Researcher: The binder covers a broad surface of an N-acetyltransferase from the Bacteroidota/Chlorobiota group. Its helices lie against the target's helices and neighbouring strands, and its tail runs along further strands.

The target sequence is MANAQVLFETNRLKLREFNGNDAEGLFQLNLAPEVQRFTGDMPFNSVDEARSFINDYSHYQDYGYGRWAVLLKETNEFVGWCGLKYIPEFNDVDLGYRILRKFWGQGIATEASVGSLKHGFQQLKMDKIVGRAHAENLASIKVMAKTGMWFEKAMEYDIGPTLQYAMSKQKFPS

The starting minibinder, 68 residues long, is MPTYEELLEIAAGHPGAYRVILNHREEFEEILREAREAYELLSRLGDAAPPILAASDKSEASVAAYSP

Predicted starting complex, target first:
Amino acid sequence: MANAQVLFETNRLKLREFNGNDAEGLFQLNLAPEVQRFTGDMPFNSVDEARSFINDYSHYQDYGYGRWAVLLKETNEFVGWCGLKYIPEFNDVDLGYRILRKFWGQGIATEASVGSLKHGFQQLKMDKIVGRAHAENLASIKVMAKTGMWFEKAMEYDIGPTLQYAMSKQKFPS
Amino acid sequence: MPTYEELLEIAAGHPGAYRVILNHREEFEEILREAREAYELLSRLGDAAPPILAASDKSEASVAAYSP
Repeated sequence: MANAQVLFETNRLKLREFNGNDAEGLFQLNLAPEVQRFTGDMPFNSVDEARSFINDYSHYQDYGYGRWAVLLKETNEFVGWCGLKYIPEFNDVDLGYRILRKFWGQGIATEASVGSLKHGFQQLKMDKIVGRAHAENLASIKVMAKTGMWFEKAMEYDIGPTLQYAMSKQKFPS
Repeated sequence: MPTYEELLEIAAGHPGAYRVILNHREEFEEILREAREAYELLSRLGDAAPPILAASDKSEASVAAYSP
């Protein structure tokens, strides 16, 4: 069961596991054309479908981490998600984020991502975290670069040319 | 940190990525500069760096990860 306890905070943000109250926000996130274009992830058909996704999300139980709801500390408003996911195909851990359009341009993705990297290296004892974005998604590549990650390699992924960025525990400032 | 030319070299075996990097030189040079600055801030300031990095990030399409 998702719990509302805050896992960690940044200057402006709280990050916690998804819960059913996030369903409307998650539904709205996937309506953005950029999500479909750059990730291939389809919109949910309804808020109830998004809630079912949250209820079935087993990554926290399976691995002890996952994608986390991102909330503003000041207002408790849902602004998106950010977090870490194990990717079996590549046998690595991937940093990802999606921020609601109304909250773009405020550095939220960078802030949540640096916090997630810190949590992954310091609390979860990870050795390496990667980030992947469609090569044309320059804004998201810029976010990965602003976390201090470096371009590691190019690859082909499901929806097209992809850039992989990386950070290692050894290079992560702490 | 690689140079723009090193990005092209890394991508050379991947025509789709190569073409995007080639067609967006100015954007990738800016991305490289910002990455170097971010790494330096994180190294120098530790926990004090993230608010500074976030304040300078004006990214509009904050969408990464192929799956939730």

How should I read the outcomes?

Modeller: Structures and outcomes alike are computed, and no experiment supports them. Each mutant is compared with the current lead, initially the starting design.

Researcher: What does Ala35 to Ser do? That alanine, in the binder's third helix, rests on the target's Ala145.

Modeller: It is predicted to be tolerated, with no real change, so the alanine stays. Serine keeps that contact and hydrogen bonds to the target's Met149 backbone. The binder's Glu34 loses its salt bridge to target Lys142, which may offset the gain.

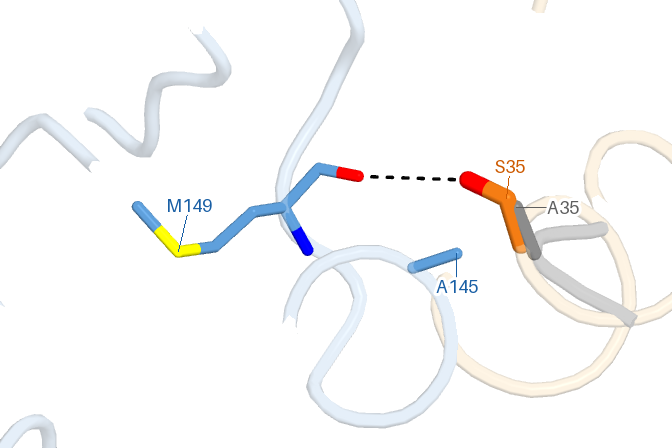
Ala35 to Ser, with the old side chain gray, the new one orange, and target residues Ala145 and Met149 blue. Dashes in these pictures mark polar contacts in a single prediction; the text counts only contacts that most of the models share.

Researcher: Asp57, in the binder's tail, touches the target's Gly107 and Lys146 and hydrogen bonds to its Thr110. What about Asp57 to Pro?

Modeller: The prediction is neutral, and the current lead stands. Proline makes no lasting target contact, so the aspartate's hydrogen bond seems dispensable.

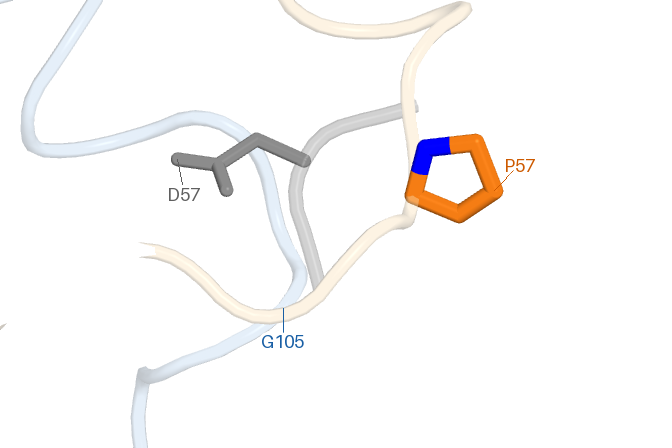
Asp57 to Pro near target Gly105, with the old binder overlaid on the new pose.

Researcher: And Leu7 to Met, where the binder's first helix meets the target's Phe151?

Modeller: This replacement is predicted to be advantageous, and the mutant becomes the current lead. Methionine lies against the same ring, while the binder's Glu30 loses its salt bridge to target Lys142. The contacts don't explain the gain, though a flexible, unbranched side chain may fit the ring better.

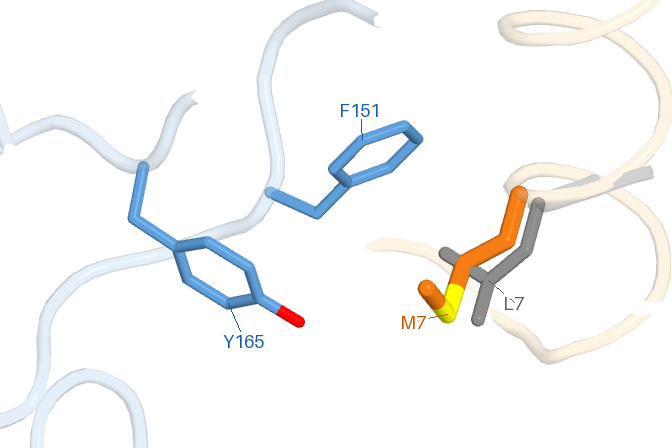
Leu7 to Met beside target Phe151 and Tyr165.

Researcher: In that helix, Ala11 only grazes the target's Ala154. How does Ala11 to Trp fare?

Modeller: It is predicted to be severely damaging and is dropped. Tryptophan reaches the target's Phe151, Ala154 and Leu163, but the binder's Ile10 comes away from target Lys153. The large ring probably wedges the helix out of position.

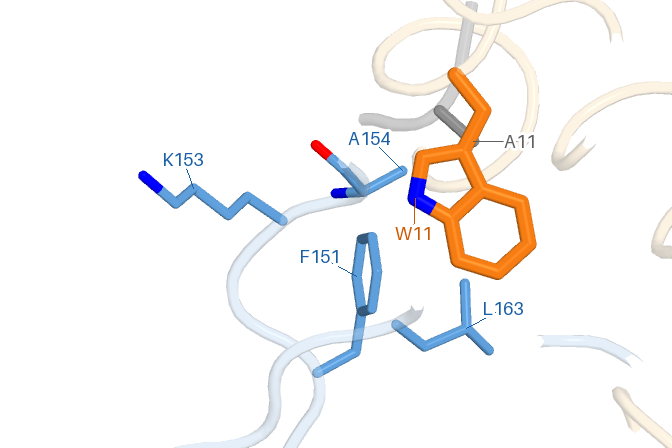
Ala11 to Trp among target Phe151, Lys153, Ala154 and Leu163.

Researcher: In the current lead's tail, Tyr66 sits against the target's Ile87 and Tyr157. What happens with Tyr66 to Ile?

Modeller: The mutant is predicted to be tolerated but no better, so tyrosine remains. Isoleucine contacts the target's Arg132 and Tyr157, suggesting that a nonpolar side chain can serve here without a ring.

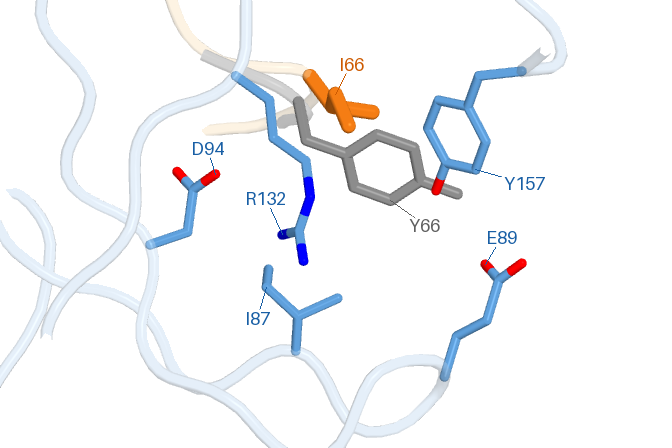
Tyr66 to Ile with target Ile87, Arg132 and Tyr157.

Researcher: The binder's Val63 touches the target's Glu34 and Val35, and its backbone hydrogen bonds to target Asn137 and Ser140. What of Val63 to Thr?

Modeller: It comes out level in the predictions and isn't kept. Threonine meets the target's Val35, Thr39 and Arg98, retaining the backbone bond to Asn137 but not Ser140. Its resemblance to valine in shape probably helps it fit.

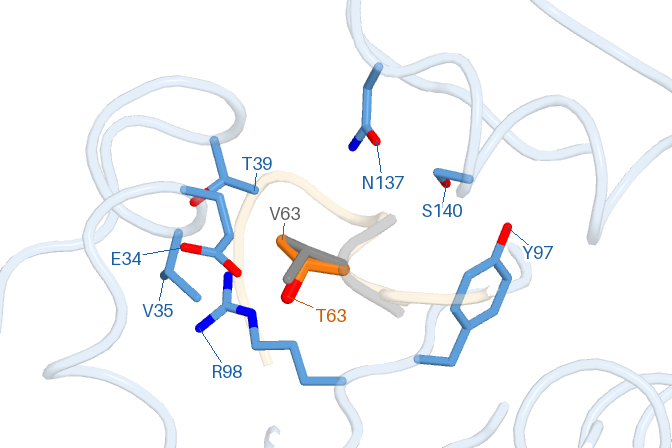
Val63 to Thr amid target Glu34, Val35, Thr39, Arg98, Asn137 and Ser140.

Researcher: How about Gly16 to Asn? In the binder's second helix, that glycine's backbone hydrogen bonds to the target's Glu156.

Modeller: Asparagine is predicted to be tolerated, without displacing the current lead. It gives up that bond and leans on the target's Pro161, perhaps an even exchange.

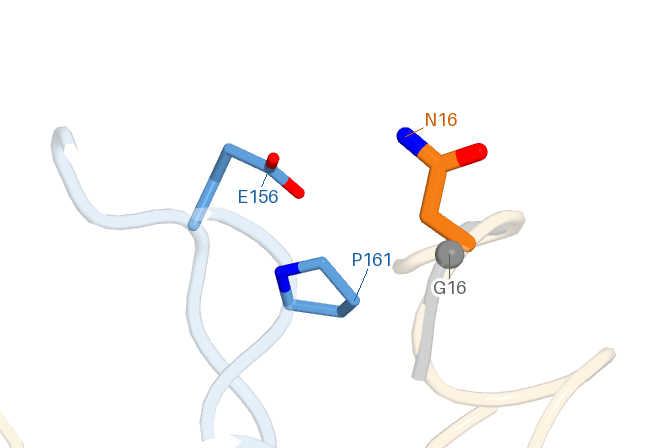
Gly16 to Asn near target Glu156 and Pro161.

Researcher: Glu30, in the binder's third helix, now only brushes the target's Lys142. What does Glu30 to Asn change?

Modeller: Essentially nothing, by prediction, so glutamate stays. Asparagine finds no steady partner on the target, and there was probably little to lose.

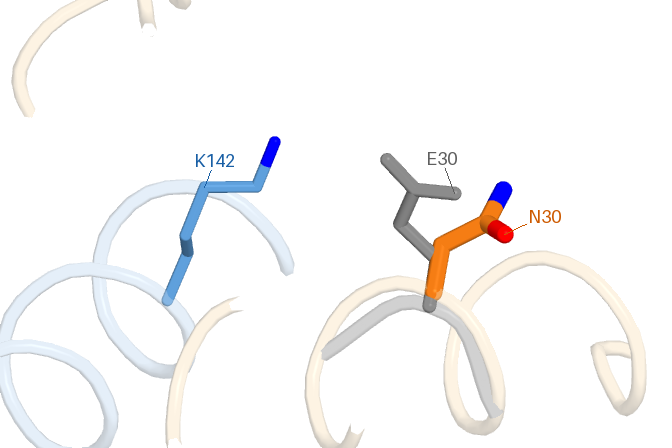
Glu30 to Asn with target Lys142.

Researcher: The binder's Ala64 lies on the target's Tyr97, and their backbones are hydrogen bonded. What about Ala64 to Val?

Modeller: That is predicted to be tolerated, with no gain to carry forward. Valine preserves both interactions and also reaches target Ser140. The backbone pairing may matter more than the choice between these small side chains.

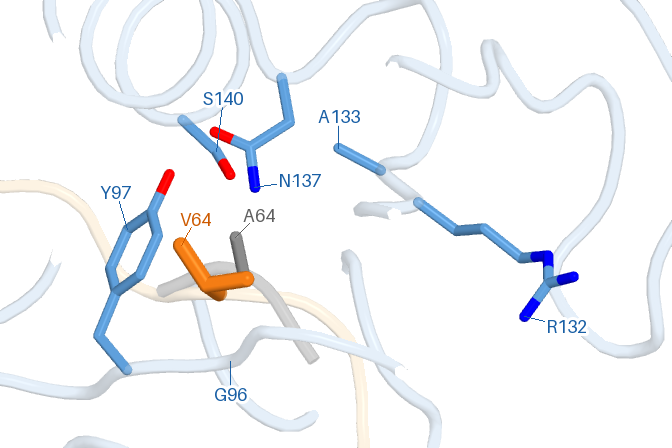
Ala64 to Val with target residues including Tyr97 and Ser140.

Researcher: And Ala38 to Asp, where the binder's third helix rests on the target's Lys146?

Modeller: The predicted effect is neutral, and alanine is retained. Aspartate forms a salt bridge with that lysine, but the binder's Ile31, Glu34 and Ala54 lose packing against the target's Ile141, Lys142 and Gly107, respectively. Those losses may cancel the benefit of pairing the charges.

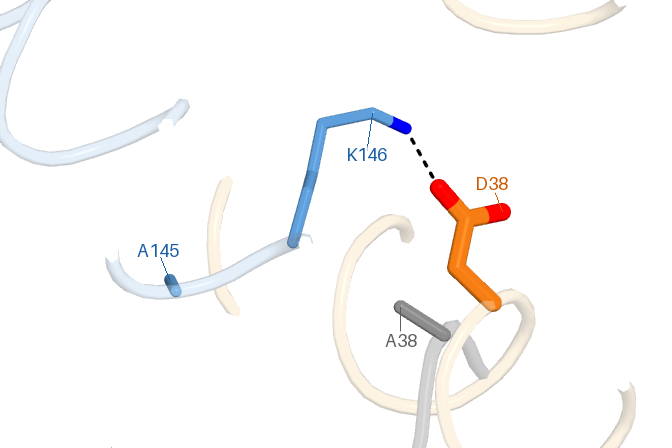
Ala38 to Asp beside target Ala145 and Lys146.

Researcher: Glu27, in the same binder helix, lies against the target's Leu138. How does Glu27 to Val do?

Modeller: Valine is predicted to be tolerated, leaving the current lead in place. It covers the same leucine, so this contact probably depends on side-chain carbons and has little need of charge.

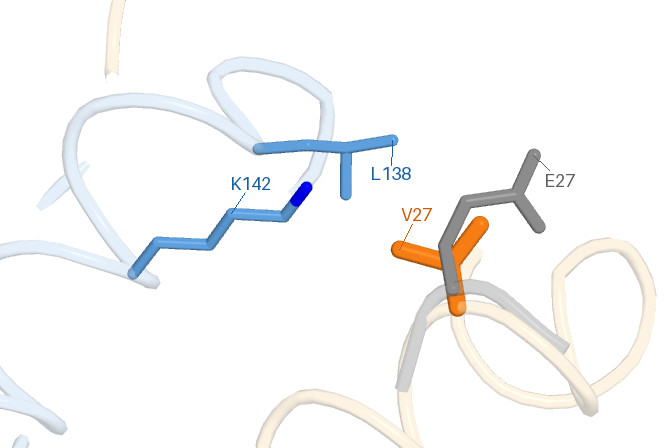
Glu27 to Val near target Leu138 and Lys142.

Researcher: The binder's Glu34 runs alongside the target's Lys142 and forms a salt bridge with it. What follows from Glu34 to Trp?

Modeller: The replacement is predicted to be damaging and is set aside. Tryptophan touches the target's Lys142 and Lys146 but cannot form the salt bridge, and the binder's Tyr39 loses contact with target Pro173. Other mutants lose that bridge without penalty, so the ring's bulk may be the greater problem.

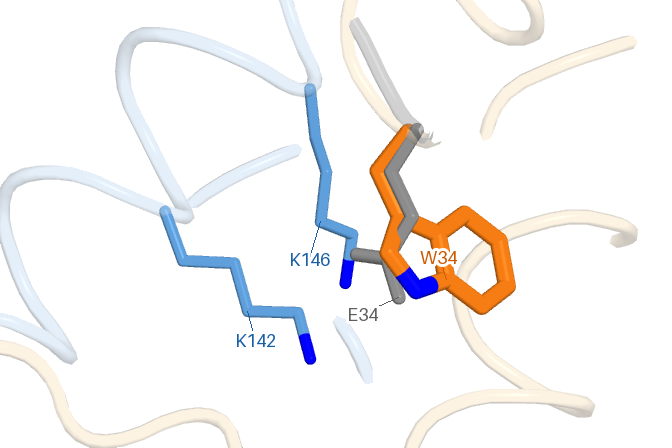
Glu34 to Trp in the binder, with target Lys142 and Lys146.

Researcher: Back at the binder's Ala11, with its faint contact to target Ala154, what does Ala11 to Ile do?

Modeller: Isoleucine is predicted to be damaging, so it isn't adopted. It presses on the target's Phe151 and Ala154, while the binder's Ile10 and His14 lose target Lys153 and Met155, respectively. As with tryptophan, extra volume seems to unsettle the neighbours, despite new contacts elsewhere.

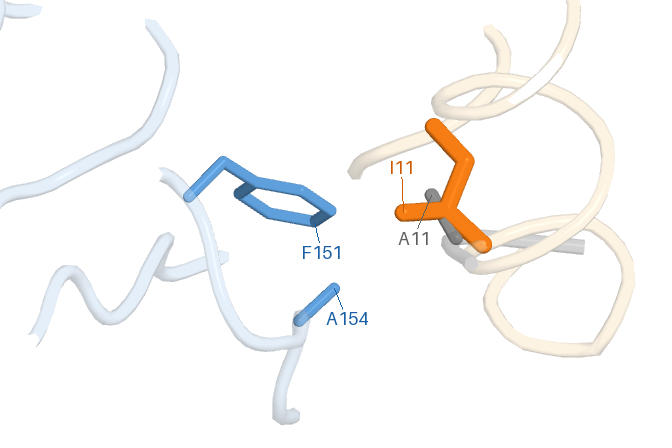
Ala11 to Ile beside target Phe151 and Ala154.

Researcher: Glu60, in the binder's tail, hardly reaches the target's Trp104 and Ala139. What about Glu60 to Ala?

Modeller: The predictions put it on a par with the current lead, which stays. Alanine settles on target Trp104, while the binder's Ser62 loses packing against target Ile99. The glutamate apparently contributes little.

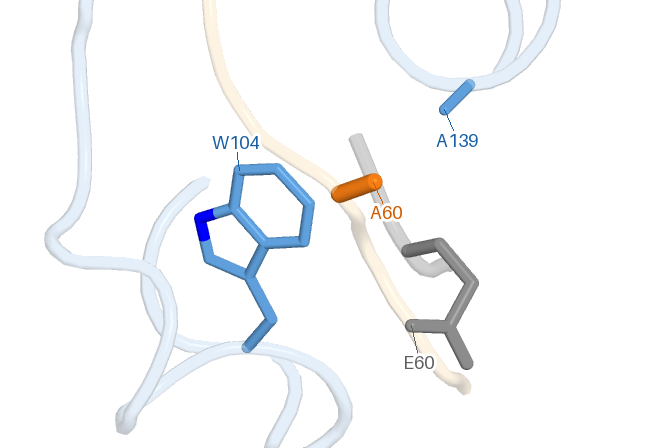
Glu60 to Ala near target Trp104 and Ala139.

Researcher: Pro50, in the binder's fourth helix, contacts the target's Val114. How does Pro50 to Val fare?

Modeller: Valine is predicted to be advantageous, and it joins Met7 in the current lead. It touches both Glu111 and Val114 of the target. Among other shifts, the binder's Ser59 gains a hydrogen bond to the target's Ala139 backbone, and binder Glu34 loses target Lys142. Valine may cover this patch better, and removing proline may let the helix settle differently.

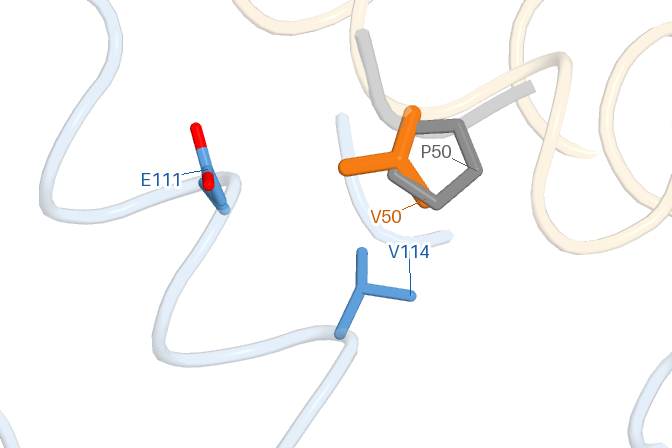
Pro50 to Val with target Glu111 and Val114.

Researcher: In this lead, the binder's Ala11 still just skims target Ala154. What happens with Ala11 to Phe?

Modeller: The mutant is predicted to be strongly damaging and is discarded. Like tryptophan, phenylalanine contacts the target's Phe151, Ala154 and Leu163. All three larger residues separate the binder's Ile10 from target Lys153, and the rings fare worst, which suggests that space here is limited.

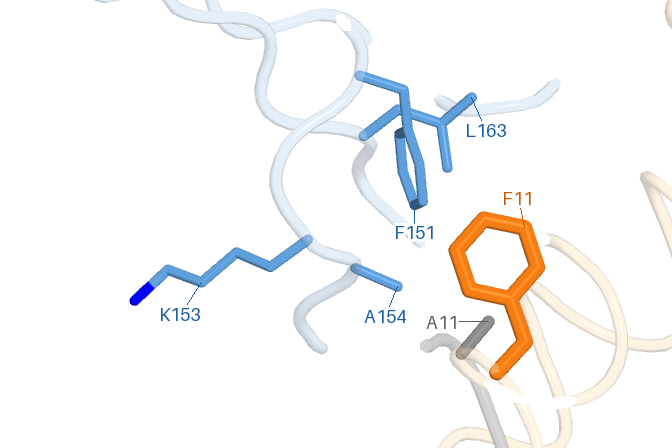
Ala11 to Phe among target Phe151, Lys153, Ala154 and Leu163.

Researcher: And Pro68 to Arg, at the binder's C terminus? The proline nestles against the target's Phe53, Arg67 and Trp81, with a backbone hydrogen bond to target Tyr57.

Modeller: It is predicted to be tolerated, without improvement, so proline stays. Arginine contacts the target's Phe44 and Phe53, forms a salt bridge with its Asp41, and hydrogen bonds to its Met42 backbone. The chain end seems to trade one set of partners for a comparable one.

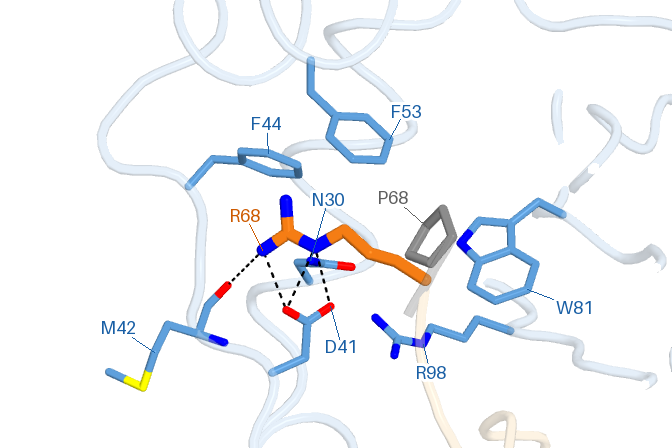
Pro68 to Arg with target Asp41, Met42, Phe44, Phe53 and Trp81.

Researcher: Tyr39, in the binder's third helix, touches the target's Met167, Lys171 and Pro173, and hydrogen bonds to that lysine's backbone. What does Tyr39 to Arg do?

Modeller: The predicted outcome is neutral, and the replacement isn't taken up. Arginine lies against target Gly148 and brings its positive charge near target Lys171, while the binder's Leu42 loses target Thr147. The contacts don't explain why this costs so little.

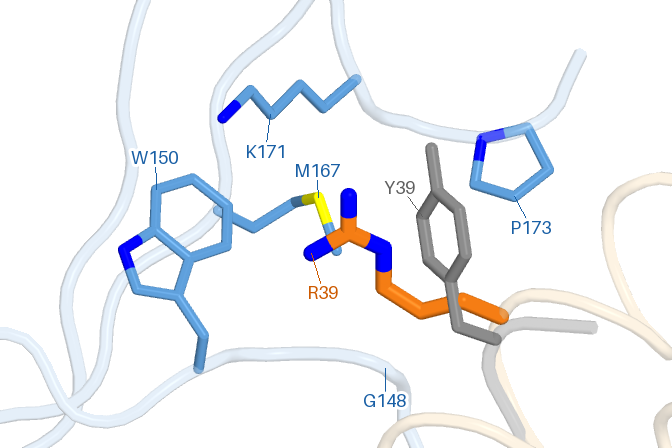
Tyr39 to Arg near target Gly148, Met167, Lys171 and Pro173.

Researcher: Which design ranks highest overall?

Modeller: The one combining Leu7 to Met and Pro50 to Val. It is predicted to be far better than the start, with a confidently modelled interface.

Its sequence is MPTYEEMLEIAAGHPGAYRVILNHREEFEEILREAREAYELLSRLGDAAVPILAASDKSEASVAAYSP

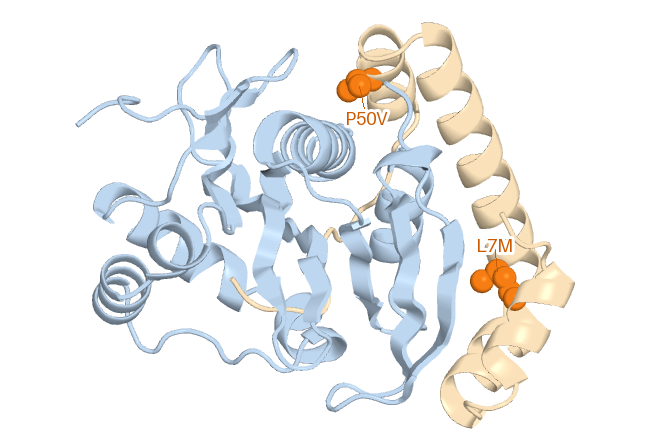
The whole final complex, with the target pale blue, the binder pale orange, and the binder's Met7 and Val50 side chains as orange spheres.

Researcher: What does this target want from a binder?

Modeller: The predictions favor well-fitted nonpolar side chains: methionine at binder position 7 against target Phe151, and valine at 50 against target Glu111 and Val114. The binder's Phe28 and Ile31 cover the patch around target Leu138 and Ile141, and its Asp47 pairs with target Lys118, though no mutant tests those positions. In the tail, binder residues 62 to 65 make backbone hydrogen bonds to the target's Ile99, Asn137, Ser140, Tyr97 and Arg132, and several tail side chains can vary.

The predictions also favor keeping binder position 11 as small as alanine, above all avoiding aromatic rings there, and keeping tryptophan out of position 34, beside the target's lysines. New hydrogen bonds or salt bridges at binder positions 35, 38 and 68 bring no predicted gain, so a fit that suits the available space appears to count for more than added contacts.